Designing a minibinder for a JAB domain-containing protein

How can a small protein grip a surface that mixes oily side chains, charges and backbone groups in need of hydrogen bonds? This site on a JAB domain-containing protein poses that problem, with a leucine-rich helix beside a strand and polar residues nearby. The structures and binding effects described here are inferred by computation, not observed in experiments.

Target sequence: MKLIDTPIKLNFLKLITRLSLLNNCEICGLGVKNSLFFLKNIAPDKKTGFLVDPIDYFGIFNKSKIDFCFHSHPEGSCNPSSMDIEMSQNALIDFLIFSVRDKKFSLYNPVREETIYFSI

Starting binder: MTVEEYLKEYIRKNGASHKLEATYKEDGSASVKLQIFNKDGEQIAFFLLPFKNREEAERFIKYLESDQ

This is the structural model for those sequences.
Amino acid sequence: MKLIDTPIKLNFLKLITRLSLLNNCEICGLGVKNSLFFLKNIAPDKKTGFLVDPIDYFGIFNKSKIDFCFHSHPEGSCNPSSMDIEMSQNALIDFLIFSVRDKKFSLYNPVREETIYFSI
Amino acid sequence: MTVEEYLKEYIRKNGASHKLEATYKEDGSASVKLQIFNKDGEQIAFFLLPFKNREEAERFIKYLESDQ
Repeated sequence: MKLIDTPIKLNFLKLITRLSLLNNCEICGLGVKNSLFFLKNIAPDKKTGFLVDPIDYFGIFNKSKIDFCFHSHPEGSCNPSSMDIEMSQNALIDFLIFSVRDKKFSLYNPVREETIYFSI
Repeated sequence: MTVEEYLKEYIRKNGASHKLEATYKEDGSASVKLQIFNKDGEQIAFFLLPFKNREEAERFIKYLESDQ
């Protein structure tokens, strides 16, 4: 697997990794240009899912092109769930998923309908 | 290490500047917006952090603004 073969900066991957390891719940957010946006997870069960507040999401979406959405799985693999795939396809936004358990990433591309797997 | 300790270290290592802004909601909860900027003034990270009340949000802000 090629490191740096993804469009996602190494510094972003490092920050997502560290914060995910320090939390006991799914973290989530957006990548936009040169910035990560770590947003509130408002899911009913934050250990098994994530939900971004629509107001926060559309505040960013209306002002900037979103490069990817990210979230962590505290206890599961980094495989995209059926819901992750559906949300990615509906938004046409890449989904980056980090597994705290496995310390691995996946990146789902909704246009190509492909997932790549990598570690840092 | 805690998330707060890590964020403080991250700001010191990677940020040329930062901004903190608190919002206090009618239900008594709070949120804190933390922005971190590089030397060119570009935002490199944005955190929207929830807190259960004003006291916890203010404690977090004071911690990040302290010299240690």

Initially, the binder's first helix rests against target Leu15, Arg18, Leu19 and Leu22, while its third strand pairs with the backbone of target Leu36 and Phe38. Every change is made to the binder, and each mutant is built on and compared with the running best, which stays in place unless a mutant improves on it.

What does I44L do in the third strand?

Result: The change is computed to be unfavorable. Leucine keeps the backbone hydrogen bond that isoleucine makes with target Leu36, so the contacts do not explain the loss. Isoleucine's greater preference for strands may matter.

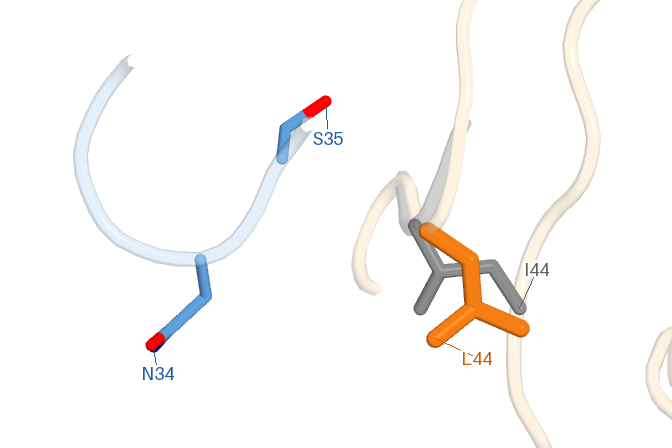
I44L near target Asn34 and Ser35, with the old side chain gray, the new one orange and target residues blue. Each close-up shows one of several predicted models, with close polar atoms joined by dashes; a bond that most other predictions lack is treated as absent in the text.

How does E42K, a charge reversal in a loop, fare?

Result: It is computed to be strongly unfavorable. Glutamate only grazes target Asn34, yet with lysine the binder cannot be placed reliably. So faint a contact leaves the large effect unexplained.

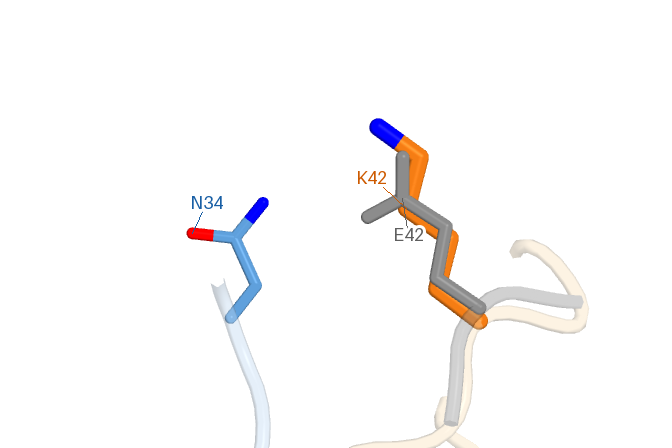
E42K beside target Asn34.

What if Y10F removes a hydroxyl from the first helix?

Result: The removal is computed to be unfavorable. Both rings lie against target Leu15, so whatever the hydroxyl contributes is not evident from the contacts.

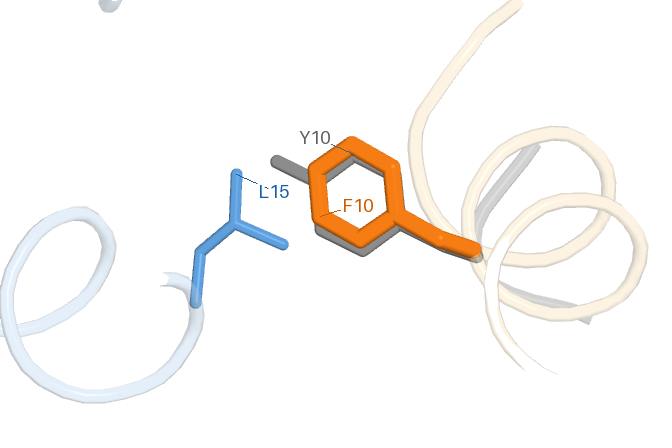
Y10F with target Leu15.

What happens when Y6F in the first helix accompanies P50A in the third strand?

Result: The pair is computed to be favorable, and both changes enter the running best. Phenylalanine retains tyrosine's contacts with target Leu15, Arg18, Leu19 and Leu22. Alanine gives up proline's contact with target Lys40, while binder Gln43 gains one with target Phe37. A less polar ring may suit the leucines, and removing proline may relax the strand, but neither change can be credited alone.

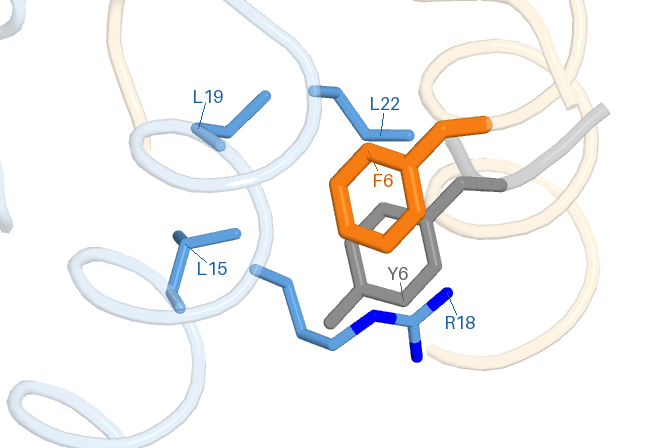
Y6F with target Leu15, Arg18, Leu19 and Leu22.

How does the first helix respond to Y10I?

Result: This change is computed to be highly unfavorable. Tyrosine leans on target Leu15, whereas the mutant has no dependable binding geometry. Isoleucine is shorter and branches near the backbone, so it may be a poor substitute for the ring.

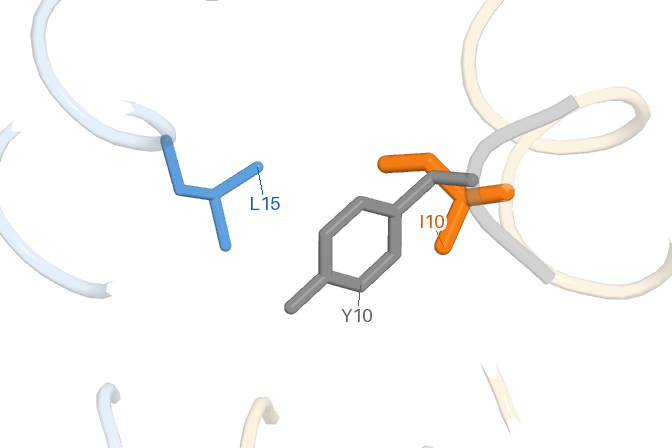
Y10I beside target Leu15.

What is the effect of F46I in the third strand?

Result: Its computed effect is very unfavorable. Binder Phe46 pairs with the backbone of target Leu36 and Phe38 and rests against target Phe37; with isoleucine, the placement becomes uncertain. Since isoleucine generally suits strands, lost aromatic packing is a plausible cause.

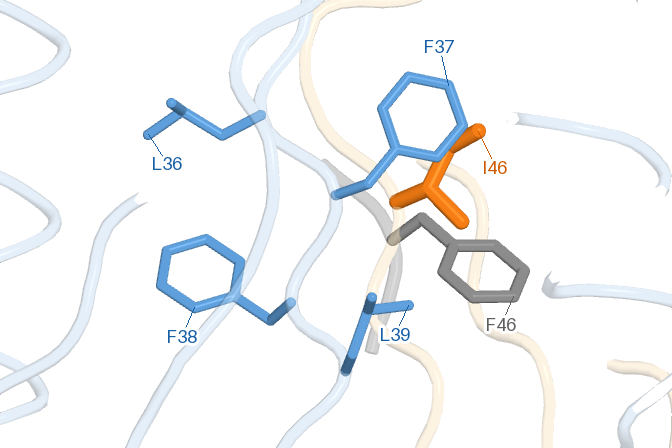
F46I with target Leu36, Phe37, Phe38 and Leu39.

What follows from combining Q43L in the loop with F47Y in the third strand?

Result: Together they are computed to be strongly unfavorable, and no convincing complex emerges. Beforehand, binder Gln43 hydrogen-bonds to target Ser35 and touches target Phe37, while binder Phe47 nestles against target Leu19 and Phe38. Losing the amide, adding a hydroxyl among oily residues, or both could be responsible.

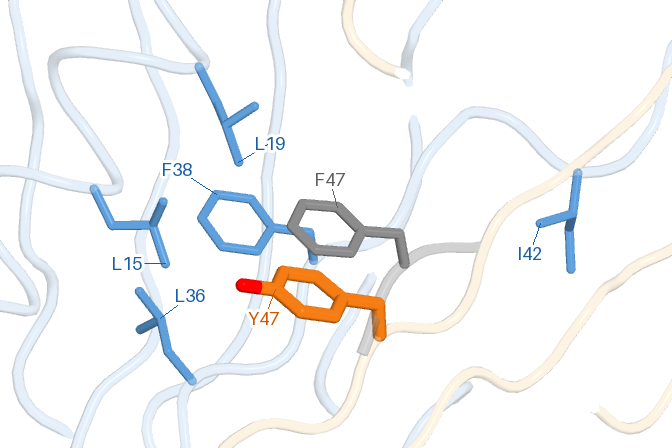
F47Y among target Leu15, Leu19, Leu36 and Phe38.

What does F6K do in the first helix?

Result: Lysine is computed to be very unfavorable, leaving the binder without a settled position. The ring it replaces covers target Leu15, Arg18, Leu19 and Leu22. A positive charge probably fits badly among leucines and beside an arginine.

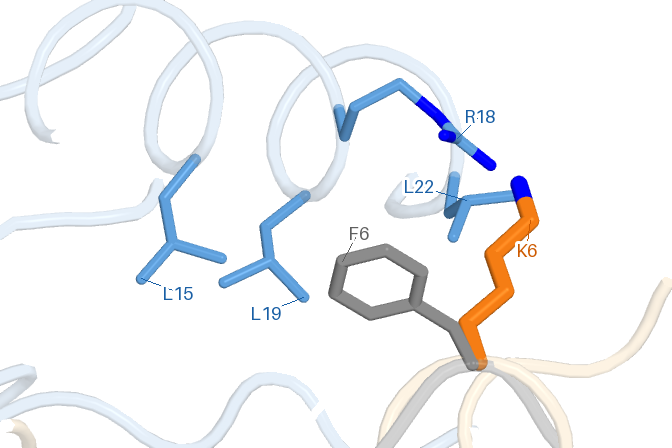
F6K laid onto the earlier design's pose, with target Leu15, Arg18, Leu19 and Leu22.

What if L48A shortens a side chain in the third strand?

Result: The shortening is computed to be favorable and is carried forward. Alanine preserves the backbone bond to target Phe38 and the contact with target Leu39, and binder Ala45 gains a backbone hydrogen bond to target Ser35. Less bulk may let the strands settle together.

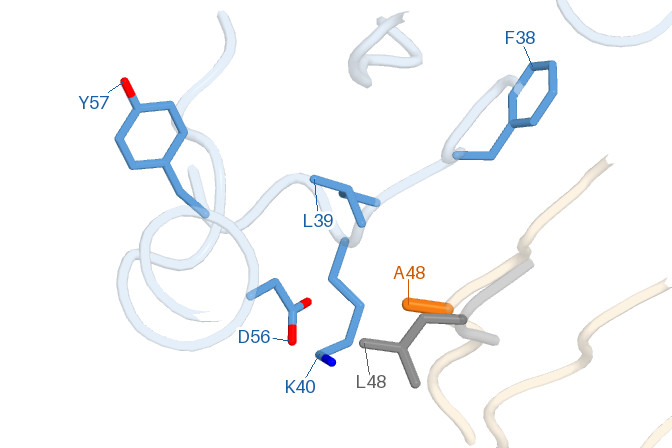
L48A with target Phe38, Leu39, Lys40, Asp56 and Tyr57.

How does Q43L fare on its own?

Result: Alone, it is computed to be strongly unfavorable. Leucine touches target Ser35 and Phe37, but a backbone hydrogen bond replaces glutamine's side-chain bond to that serine, and binder Ala45 loses its bond there. Oily contact apparently cannot replace the amide. This change could therefore account for the earlier pair's outcome, leaving F47Y unresolved.

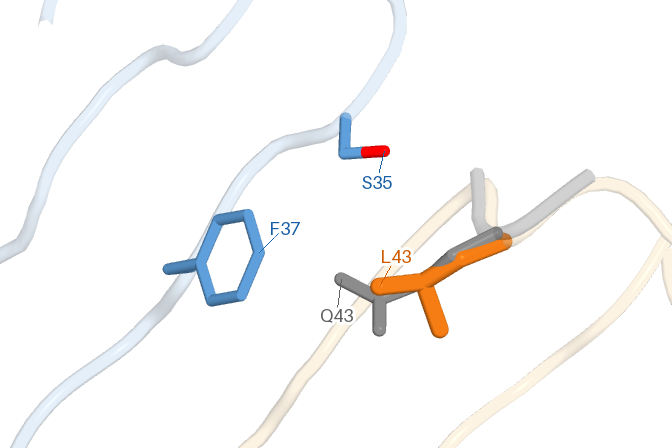
Q43L beside target Ser35 and Phe37.

What about Q43N, a shorter amide in the same loop?

Result: Asparagine is computed to be highly unfavorable. Glutamine reaches target Ser35 and Phe37, but this mutant yields no trustworthy arrangement. Reach seems to matter as well as chemistry.

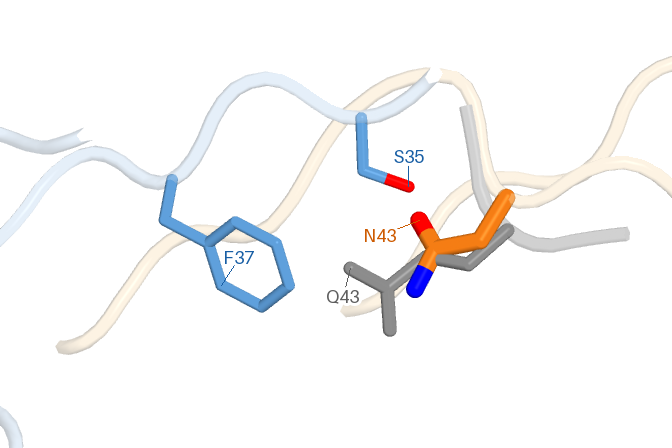
Q43N with target Ser35 and Phe37.

What happens when Q43S puts a hydroxyl there?

Result: The computed outcome is again very unfavorable, with the binder's position unresolved. Serine can form hydrogen bonds, but is probably too short to reproduce glutamine's bond to target Ser35 and its contact with target Phe37.

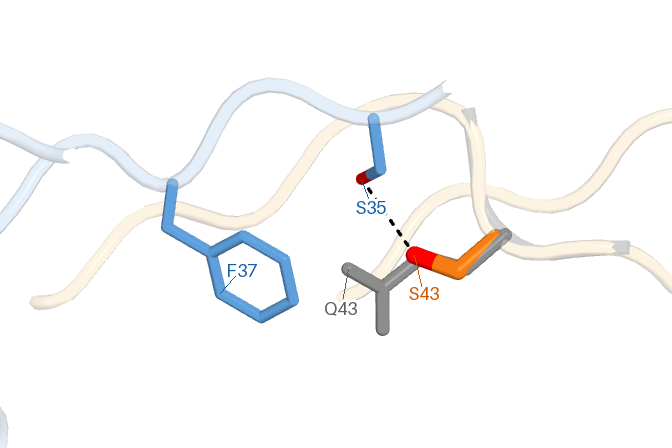
Q43S near target Ser35 and Phe37.

What does S31T do in the second strand?

Result: It is computed to be roughly neutral and is not kept. Threonine rests against target Lys40, which serine only brushes. Binder Val3 also gains contact with target Leu22, and binder Ala50 with target Lys40. Added contacts need not improve predicted binding.

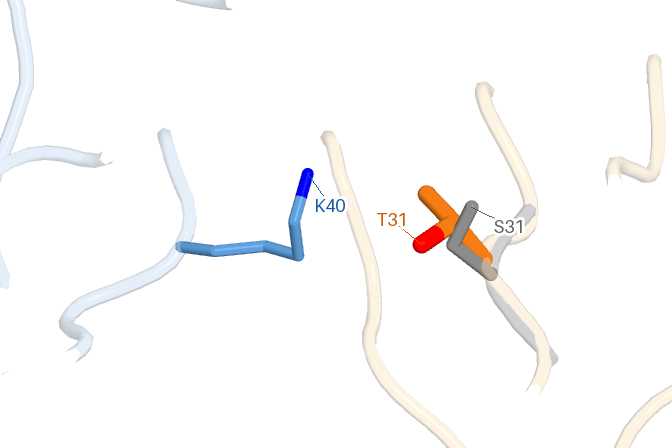
S31T beside target Lys40.

How does the third strand respond to I44Y?

Result: Tyrosine is computed to be unfavorable. In the running best, isoleucine only skims target Asn34, Ser35 and Leu36. Tyrosine makes a backbone bond with target Leu36, but binder Ala45 loses its bond to target Ser35, which may be a poor trade.

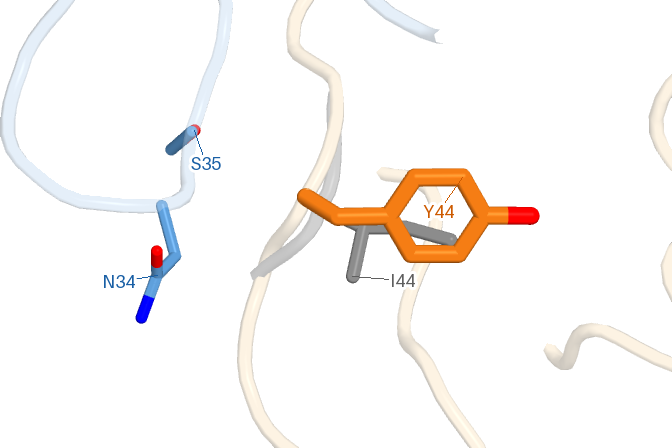
I44Y near target Asn34 and Ser35.

What if A48S adds a hydroxyl to the third strand?

Result: The addition is computed to be strongly favorable, and this mutant becomes the running best. Serine keeps alanine's backbone bond to target Phe38 and contact with target Leu39, and adds hydrogen bonds to target Lys40 and Asp56. A hydroxyl can both accept and donate, which likely suits these oppositely charged neighbors. Binder Val3 and Ala50 gain contacts with target Leu22 and Lys40, respectively, but the same gains accompany the neutral S31T, so the new bonds are the likelier cause.

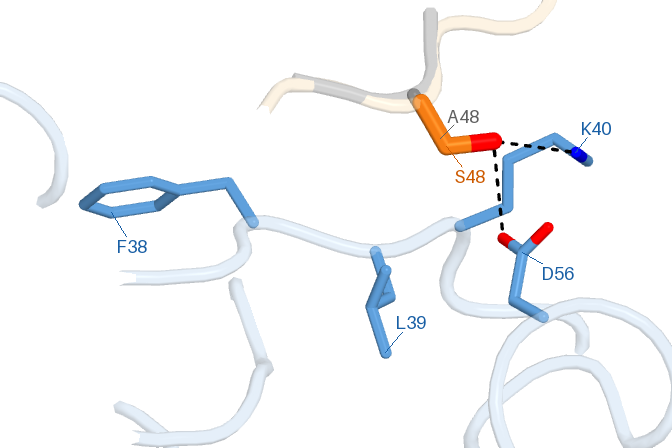
A48S with target Phe38, Leu39, Lys40 and Asp56.

What comes of pairing A45M with F46I in the third strand?

Result: The combination is computed to be very unfavorable and gives no reliable complex. Before the changes, binder Ala45 bonds to target Ser35, and binder Phe46 pairs with the target strand while touching its Phe37 and Leu39. F46I is already damaging alone, so methionine's role is unknown.

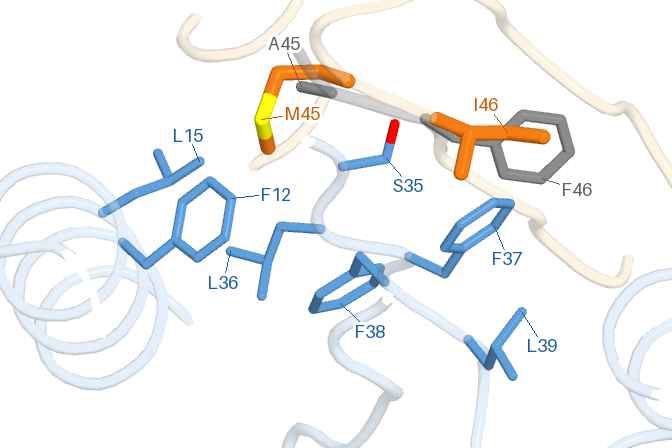
A45M and F46I with target Phe12, Leu15 and Ser35 through Leu39.

How do A45L and S48Q fare together in that strand?

Result: They are computed to be strongly unfavorable. Leucine reaches target Leu15 and Leu36 but lacks alanine's backbone bond to target Ser35. Glutamine keeps the backbone pairing with target Phe38, yet loses serine's contact with target Leu39 and bonds to target Lys40 and Asp56. Either larger side chain could be at fault.

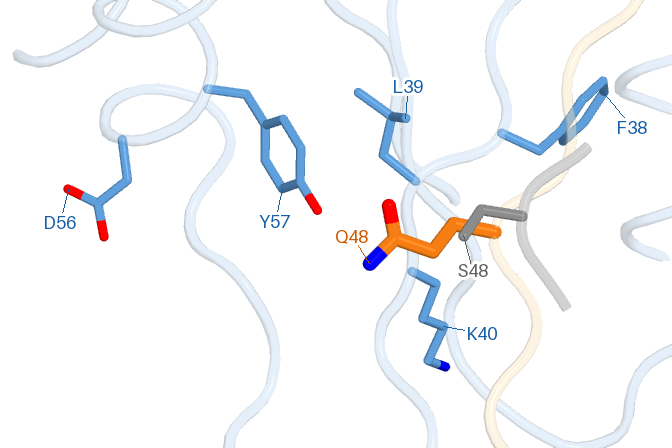
S48Q with target Phe38, Leu39, Lys40, Asp56 and Tyr57.

What does I44R do in the same strand?

Result: Arginine is computed to be highly unfavorable. Isoleucine pairs with the backbone of target Leu36, whereas the mutant has no well-defined placement. As with leucine and tyrosine here, losing a branch next to the backbone may weaken the strand, though the contacts do not explain the larger penalty.

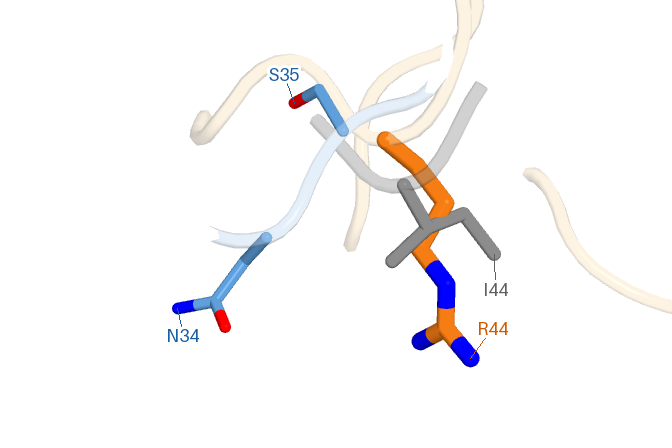
I44R near target Asn34 and Ser35.

The overall best design carries Y6F, P50A and L48S, the last reached by way of alanine. It is computed to be far more favorable than the start, and its interface is predicted with confidence.

Final binder: MTVEEFLKEYIRKNGASHKLEATYKEDGSASVKLQIFNKDGEQIAFFSLAFKNREEAERFIKYLESDQ

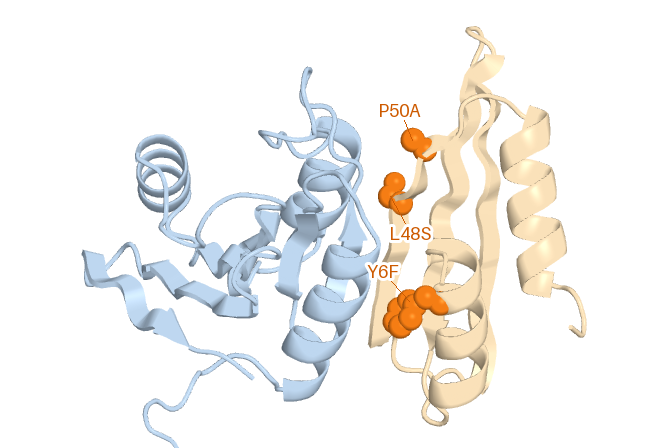
The whole final complex, with the target pale blue, the binder pale orange and side chains that differ from the start as orange spheres.

For this target, the predictions favor a strand that pairs with target Leu36 and Phe38 through binder positions 44, 46 and 48. Isoleucine is preferred at 44, and phenylalanine at 46, against target Phe37 and Leu39. Position 48 does best with a small serine that bonds to target Lys40 and Asp56, and position 43 with glutamine's long amide reaching target Ser35. The target's leucine-rich helix is covered by binder Phe6 and Tyr10, along with binder Val3 and Phe47, whose individual contributions are untested.

The predictions argue against lysine at binder positions 6 and 42, losing the ring at 10 or 46, dropping the hydroxyl at 10, and shorter or oily side chains at 43. They also favor keeping 48 small, while the case against bulk at 45 rests only on combined changes.